Nanobody design against an endonuclease domain-containing protein from Candidatus Binatus sp.

The nanobody covers a helix on this target, the strand that follows it, and a nearby patch of greasy and charged side chains. All structures and outcomes here are model predictions, and none comes from an experiment.

Target: MPSSESSHETARKLRRQQTAAEQILWRHLRGRRICNAKFRRQFPIGPYFTDFCSIERRVIVELDGSQHADHSGDDEVRTSYLISRGYLVLRFWNDQVLKSADAVLAGIEKVLSLDSSES

Starting nanobody: QVQLQESGGGLVEAGGSLRLSCLGSGLTIKNNVIGWFRQAPGKEREFVASIGSSGKIINYADSVKGRFTISRDNAKNTVYLQMSSLKPEDTAVYYCAGQDGGYLFVWGQGTQVTVSS

Predicted complex (target, then binder):
């Protein structure tokens, strides 16, 4: 079979991984389940739609679809903008969520706990 | 060990100056956006300044524009925050934050800045 079929299969797999990773994270973030933080999905900040955003905690969680994807300058422009709006931006690969969801959630919880600044 | 280490805080009189440093330890920060944030007791975390990997994308909070300057020295793996014309309202713990190239978010222990009247 031609290589174009293999490319389509790879694209479908990546989209399924994106959707599955988002569903796993949302299951744990919704309803103030982690550090009593309210998260919203696909929340707009300026010209960007963020994957998960806690407005009150100023934390954004972003999922990236592929380790083979370019980690180039558009990500930096986006990140710089979101930071300038006062947000911490946490990025995870989809496969990190799929393979190690507990570690990803612990990382999010650590940031939310430090943010609380209960000095 | 991958971490960011803030230093340079202290007690200073109003109108004075301090330079904070954010040193990457076990990570290379030259390819990352680094932000400075601050938090005073009982208050929410506040954005202060950020600098992109090349030094070309720089942002400041309105409250510090014209008084603070962010810069980076990639050879020393360090980001600086030069603070001038300090006010008592600048009193806070200052943190730097960023990600390494492996999507590990890091946040330092912070450095206390206290501005006396």
């Amino acid at each position: 079979m031609p290589s174009s079929e293999s490319s389509h299969e790879t694209a479908r797999k990546l989209r399924r991984q994106q959707t599955a990773a988002e569903q796993i994270l949302w299951r744990h973030l919704r309803g103030r389940r982690i550090c009593n933080a309210k998260f919203r999905r696909q929340f707009p900040i300026g010209p960007y739609f963020t994957d998960f955003c806690s407005i009150e905690r100023r934390v954004i969680v972003e999922l990236d679809g592929s380790q083979h994807a370019d980690h180039s300058g558009d990500d930096e422009v986006r990140t710089s903008y979101l930071i300038s709006r006062g947000y911490l931006v946490l990025r995870f690969w989809n496969d990190q969520v799929l393979k190690s969801a507990d570690a990803v959630l612990a990382g999010i919880e650590k940031v939310l706990s430090l943010d609380s600044s209960e000095s | 060990q991958v971490q960011l280490q803030e230093s340079g805080g202290g007690l200073v009189e109003a109108g004075g100056s301090l330079r904070l440093s954010c040193l990457g330890s076990g990570l290379t920060i030259k390819n990352n956006v680094i932000g400075w944030f601050r938090q005073a007791p009982g208050k929410e975390r506040e954005f202060v300044a950020s600098i992109g990997s090349s030094g070309k994308i720089i942002n400041y909070a309105d409250s510090v524009k014209g008084r603070f300057t962010i810069s980076r020295d990639n050879a020393k793996n360090t980001v600086y925050l030069q603070m001038s014309s300090l006010k008592p309202e600048d009193t806070a713990v200052y943190y730097c934050a960023g990600q390494d190239g492996g999507y590990l978010f890091v946040w330092g222990q912070g450095t206390q800045v206290t501005v006396s009247s």

Numbering is sequential along each chain, with no antibody scheme. The target helix includes E76 to S84, and the strand runs from L88 to W93. Each round mutates the working design, the best so far. Mutated residues belong to the binder, and the partners they contact belong to the target.

Q: In CDR3, Q99 rests against R91, D100 has no steady partner, and Y103 hydrogen-bonds to D64 while touching R91 and W93. What does Q99L+D100E+Y103R do?

A: The modelled interaction gets weaker. L99 still meets R91 and E100 stays free, but R103 keeps none of the tyrosine's contacts, a plausible cause. The starting design stays.

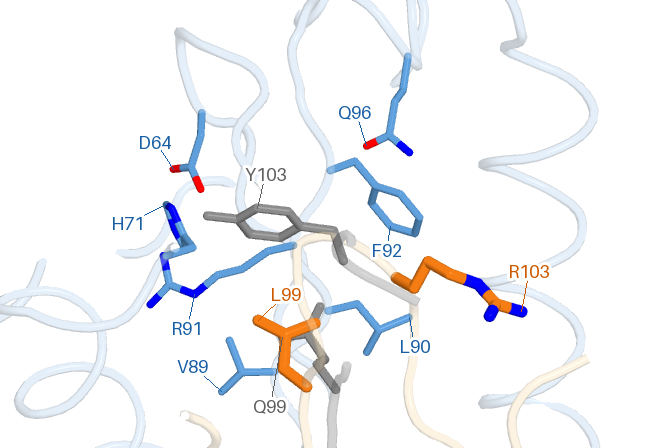
Y103R and Q99L near target D64, R91 and F92, with old side chains gray, new ones orange and target residues blue. The close-ups each come from a single predicted structure, whose polar contacts are dashed; only those that persist from model to model count as bonds in the text.

Q: S50 in CDR2 only grazes S80 and I83. What follows from S50V?

A: The predicted effect is positive, and V50 joins the working design. Valine settles against both helix residues, probably because its methyl groups suit greasy I83 better than a hydroxyl does. Elsewhere, binder Y103 shifts from W93 toward F92 and Q96.

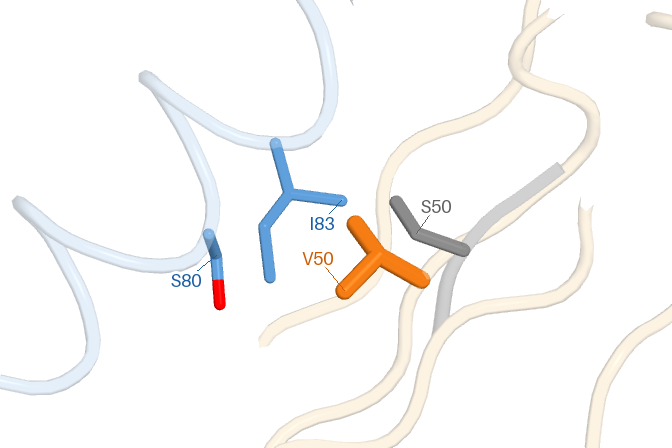
S50V beside target S80 and I83.

Q: N32 in CDR1 has no steady partner. Q99 now touches L90 and R91, bonding to the R91 backbone, and Y103 lies against target F92, Q96, S100, A103 and V104, bonding to S100. How does N32L+Q99E+Y103G fare?

A: The modelled interaction gets stronger, and all three carry forward. L32 stays free and E99 touches T79. G103 forms a backbone-to-backbone hydrogen bond with R91, while the backbone of binder G102 bonds to Q96. Losing the ring may let the loop approach the strand, though no mutation can be credited alone.

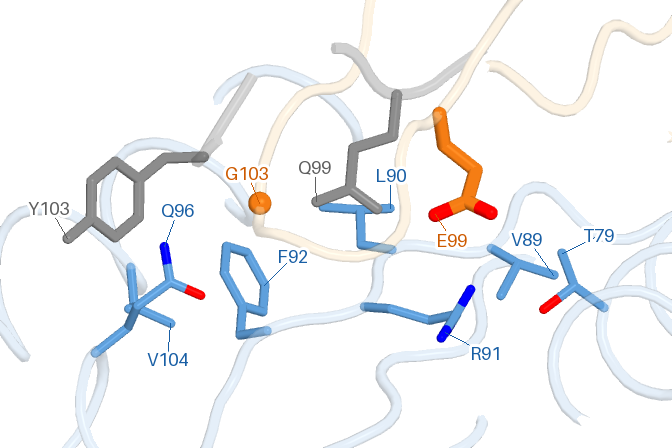
Y103G and Q99E near target T79, R91 and Q96.

Q: T28 in CDR1 makes no lasting contact. Does T28S matter?

A: The predicted effect is about neutral, as suits a position where serine also finds no partner. The working design keeps T28.

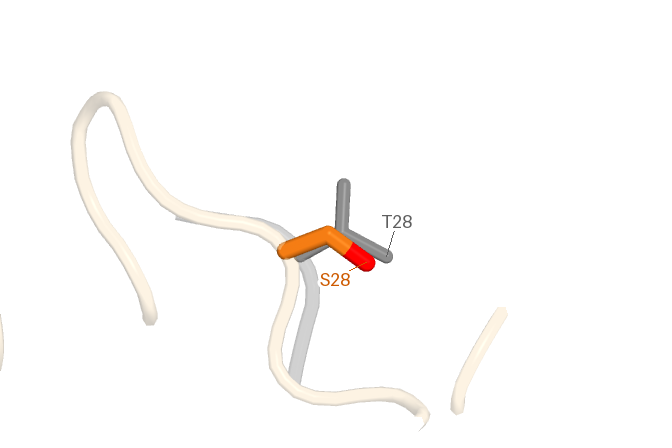
T28S, with no target residue close enough to draw.

Q: V50 sits against S80 and I83, and F105 in CDR3 against L88, L90 and V111. What about V50H+F105Y?

A: The modelled interaction gets much weaker, with no reliable placement of the binder, so both are dropped. Histidine may crowd the helix, and tyrosine brings a hydroxyl to a greasy patch. Either could be responsible.

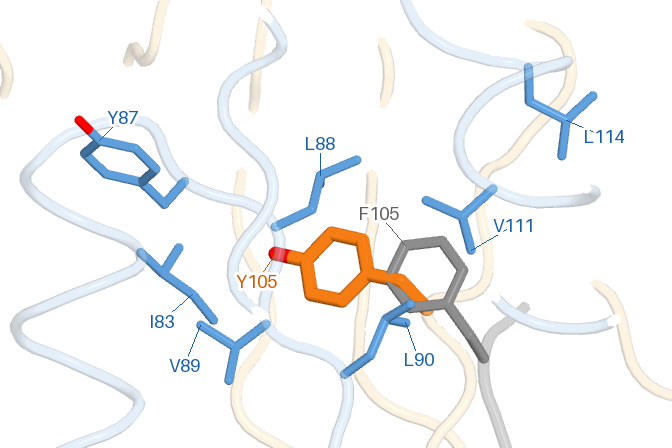
F105Y near target L88, L90 and V111.

Q: N31 in CDR1 brushes E76, and F105 has the same three partners. What does N31L+F105Y bring?

A: A strongly negative predicted effect, again with an uncertain binding position. Neither mutation is kept. Suspicion falls on F105Y, shared with the previous round, although it is never tested alone.

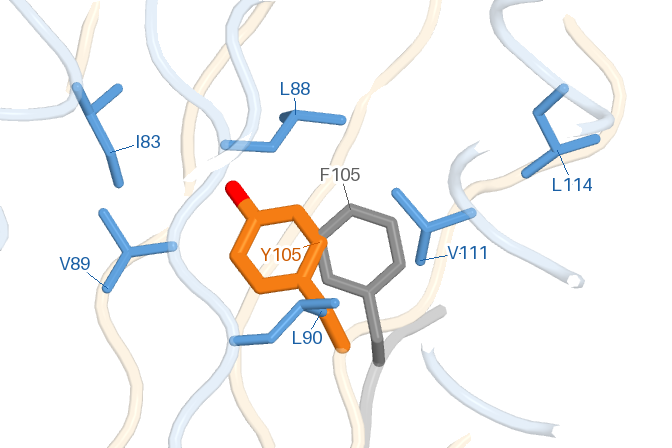
F105Y among target I83, L88, L90 and L114.

Q: S53 in CDR2 bonds to E76 through backbone and side chain, G102 bonds to Q96, and F105 covers its greasy patch. How does S53V+G102T+F105V turn out?

A: The modelled interaction is far weaker, the binder cannot be placed with confidence, and the variant is set aside. Losing a hydroxyl, a flexible glycine and an aromatic ring could each contribute.

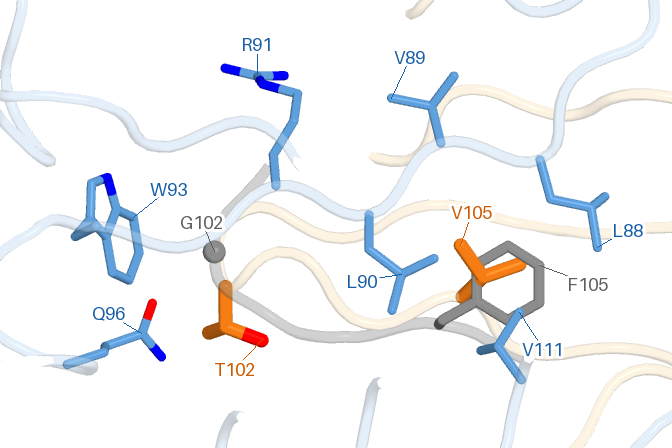
F105V and G102T, laid onto the earlier design's pose, near target L88, R91 and Q96.

Q: The backbones of G102 and G103 bond to Q96 and R91, respectively. What happens with G102Q+G103Q?

A: The predicted effect is negative, so the glycines stay. Q102 touches W93, and Q103 touches F92 and bonds to Q96, but both original backbone bonds vanish. Side-chain contacts seem a poor substitute for a close main-chain approach.

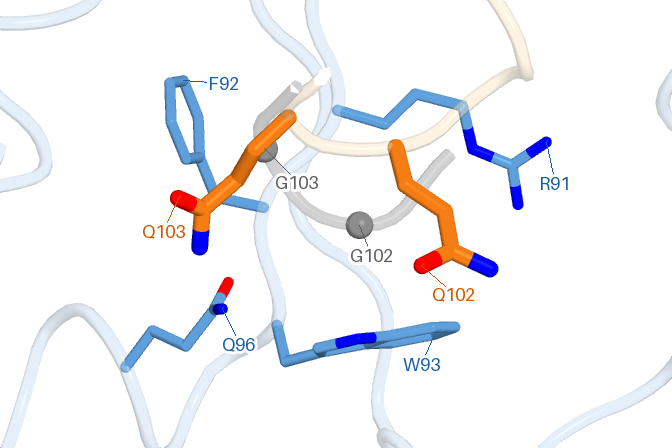
G103Q and G102Q near target R91, F92, W93 and Q96.

Q: V33 in CDR1 leans on E76, and G103 pairs with the R91 backbone. What is the result of V33T+G103L?

A: The modelled interaction weakens sharply, and neither is adopted. T33 meets T79 instead, and L103 touches Q96 without the R91 bond. Binder G102 and S53 each lose a hydrogen bond, and new bonds from S54 to E76 apparently fail to compensate.

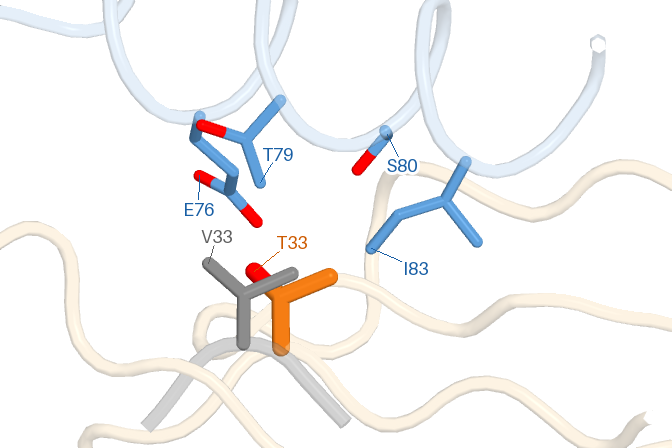
V33T near target E76, T79, S80 and I83.

Q: S53 bonds to E76, I57 in CDR2 lies against E76 and V77, and G103 bonds to R91. What does S53T+I57V+G103R do?

A: Its predicted effect is strongly negative, leaving the working design unchanged. T53 preserves both E76 bonds, but the shorter V57 only skims V77 and S80, and R103 finds no steady partner. Those two losses are the likelier causes.

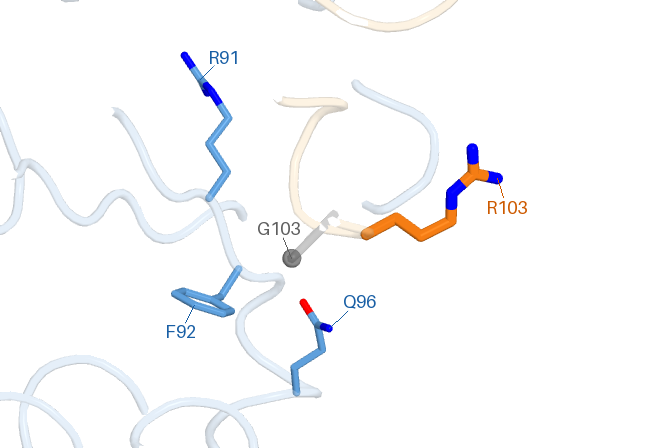
G103R near target R91, F92 and Q96.

Q: G52 in CDR2 lightly contacts E76, and I57 rests on E76 and V77. How does G52R+I57W fare?

A: The modelled interaction becomes much weaker, with no dependable binding position, and both are discarded. Arginine might seem a match for E76, but two bulky additions probably leave too little room against the helix.

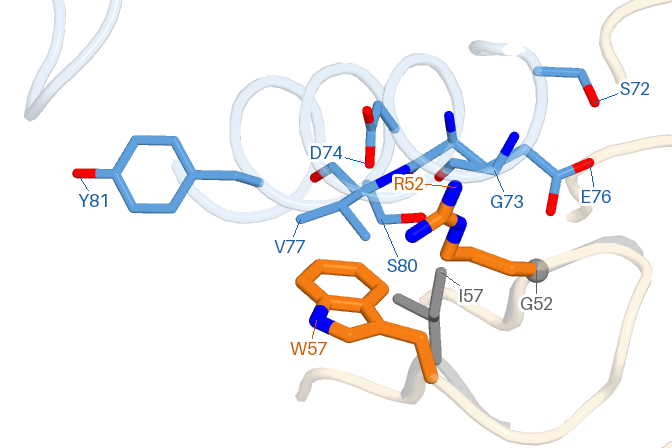
I57W and G52R, laid onto the earlier design's pose, near target E76, V77 and S80.

Q: Neither T28 nor D100 has a steady partner. What comes of T28S+D100G?

A: The modelled interaction gets stronger, and both enter the working design. S28 remains free and G100 merely brushes R91, but binder E99 and G102 gain hydrogen bonds to the R91 backbone. Since T28S alone changes little, D100G is the likely cause, perhaps by letting the loop bend toward the strand.

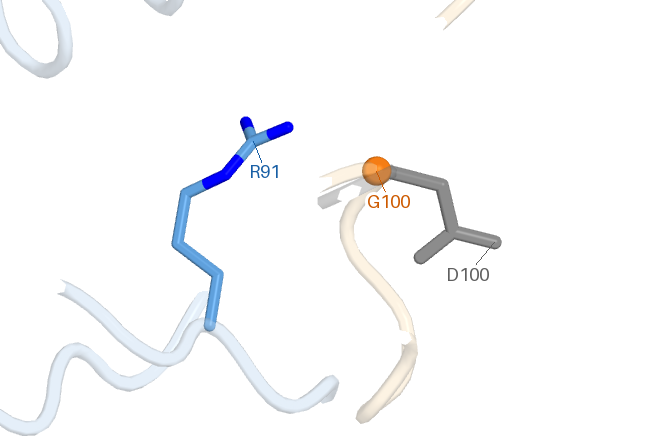
D100G beside target R91.

Q: N59 in CDR2 lies against S84. What does N59S change?

A: The modelled interaction stays about the same, and N59 is retained. Serine hardly reaches S84, suggesting that this contact contributes little.

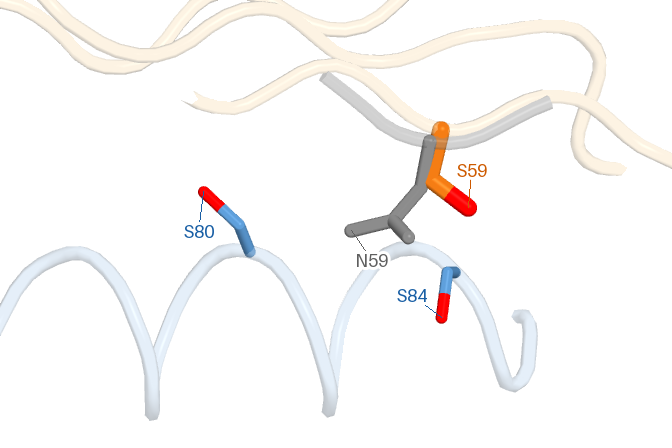
N59S near target S80 and S84.

Q: S53 bonds twice to E76, S54 grazes it, and the G102 backbone bonds to R91 and Q96. What follows from S53G+S54F+G102T?

A: The predicted effect is heavily negative, so none carries forward. G53 keeps only the backbone bond, and F54 gains nothing. T102 bonds to D64 and touches R91, F92 and W93, yet the glycine's backbone bonds disappear, as does binder E99's bond to the R91 backbone. Looser anchoring at both helix and strand may explain it.

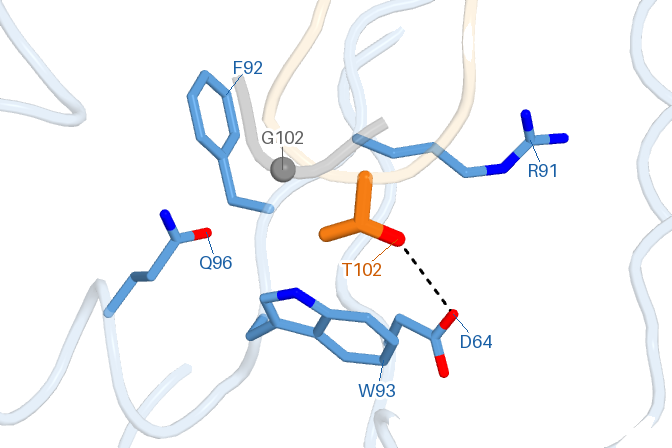
G102T near target D64, R91, F92 and W93.

Q: E99 forms a salt bridge and a backbone bond with R91, G100 brushes that residue, and G103 pairs with its backbone. What about E99R+G100A+G103L?

A: The modelled interaction gets far weaker, and the working design stands. R99 bridges to D75 and bonds to T79, but puts positive charge beside R91. A100 has no steady contact, and L103 trades the backbone bond for F92 and V104. Repulsion and a stiffer loop could both contribute.

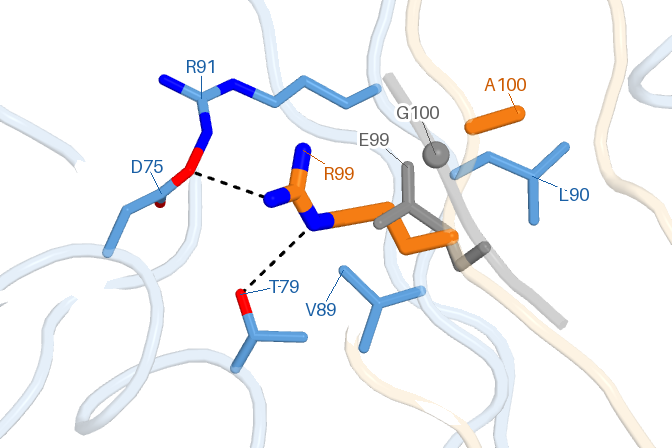
E99R and G100A near target D75, T79 and R91.

Q: V50 contacts S80 and I83, E99 holds R91, and G100 sits lightly beside it. What does V50S+E99Q+G100D do?

A: The predicted effect is strongly negative, and all three are rejected. S50 scarcely reaches the helix, Q99 touches V89 without the salt bridge, and D100 only grazes R91. Binder G102 also loses its R91 bond. These reversions appear to undo earlier gains at both helix and strand.

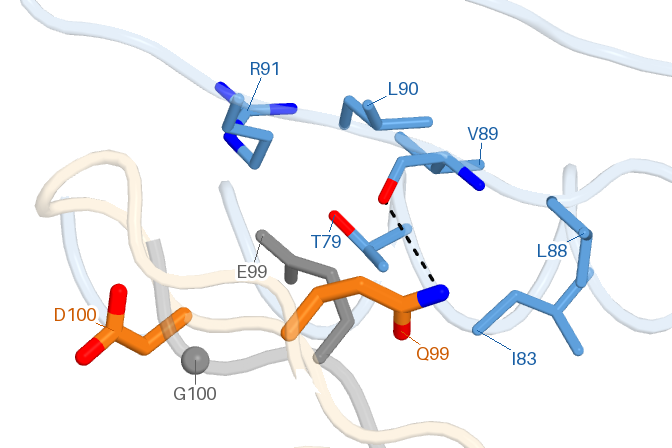
E99Q and G100D near target V89, L90 and R91.

The best design overall carries T28S+N32L+S50V+Q99E+D100G+Y103G. Its modelled interaction is far stronger than that of the starting design, and its interface is predicted with confidence.

Final nanobody: QVQLQESGGGLVEAGGSLRLSCLGSGLSIKNLVIGWFRQAPGKEREFVAVIGSSGKIINYADSVKGRFTISRDNAKNTVYLQMSSLKPEDTAVYYCAGEGGGGLFVWGQGTQVTVSS

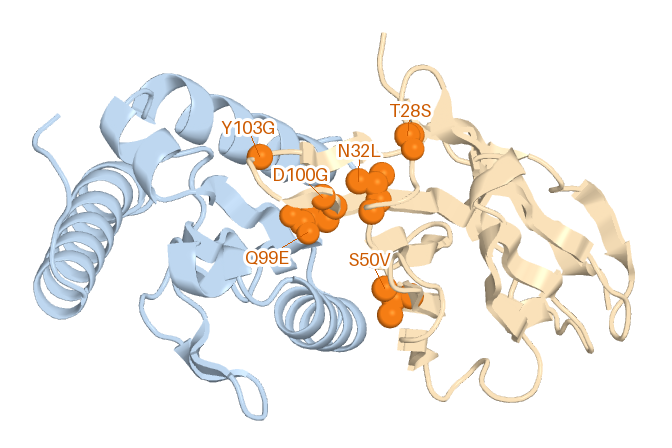
The final complex, with target pale blue, binder pale orange and side chains that differ from the start as orange spheres.

Against the target's strand, the predictions favor a flexible CDR3 with glycines at 100, 102 and 103, the last two bonding through their backbones to R91, and an acidic residue at 99 to pair with its charge. Along the helix, they favor a compact hydrophobic side chain at 50 for S80 and I83, with the best design also keeping S53 for E76 and I57 for V77. F105 covers target L88 and V111, supported by the untested framework residues F37, F47 and W107 and by R45's salt bridge to D115. Binder positions 28 and 59 tolerate serine. Judging from combined mutations, the predictions argue against side chains at 102 and 103, positive charge at 99, bulk at 52 and 57, and replacing F105 with tyrosine or valine.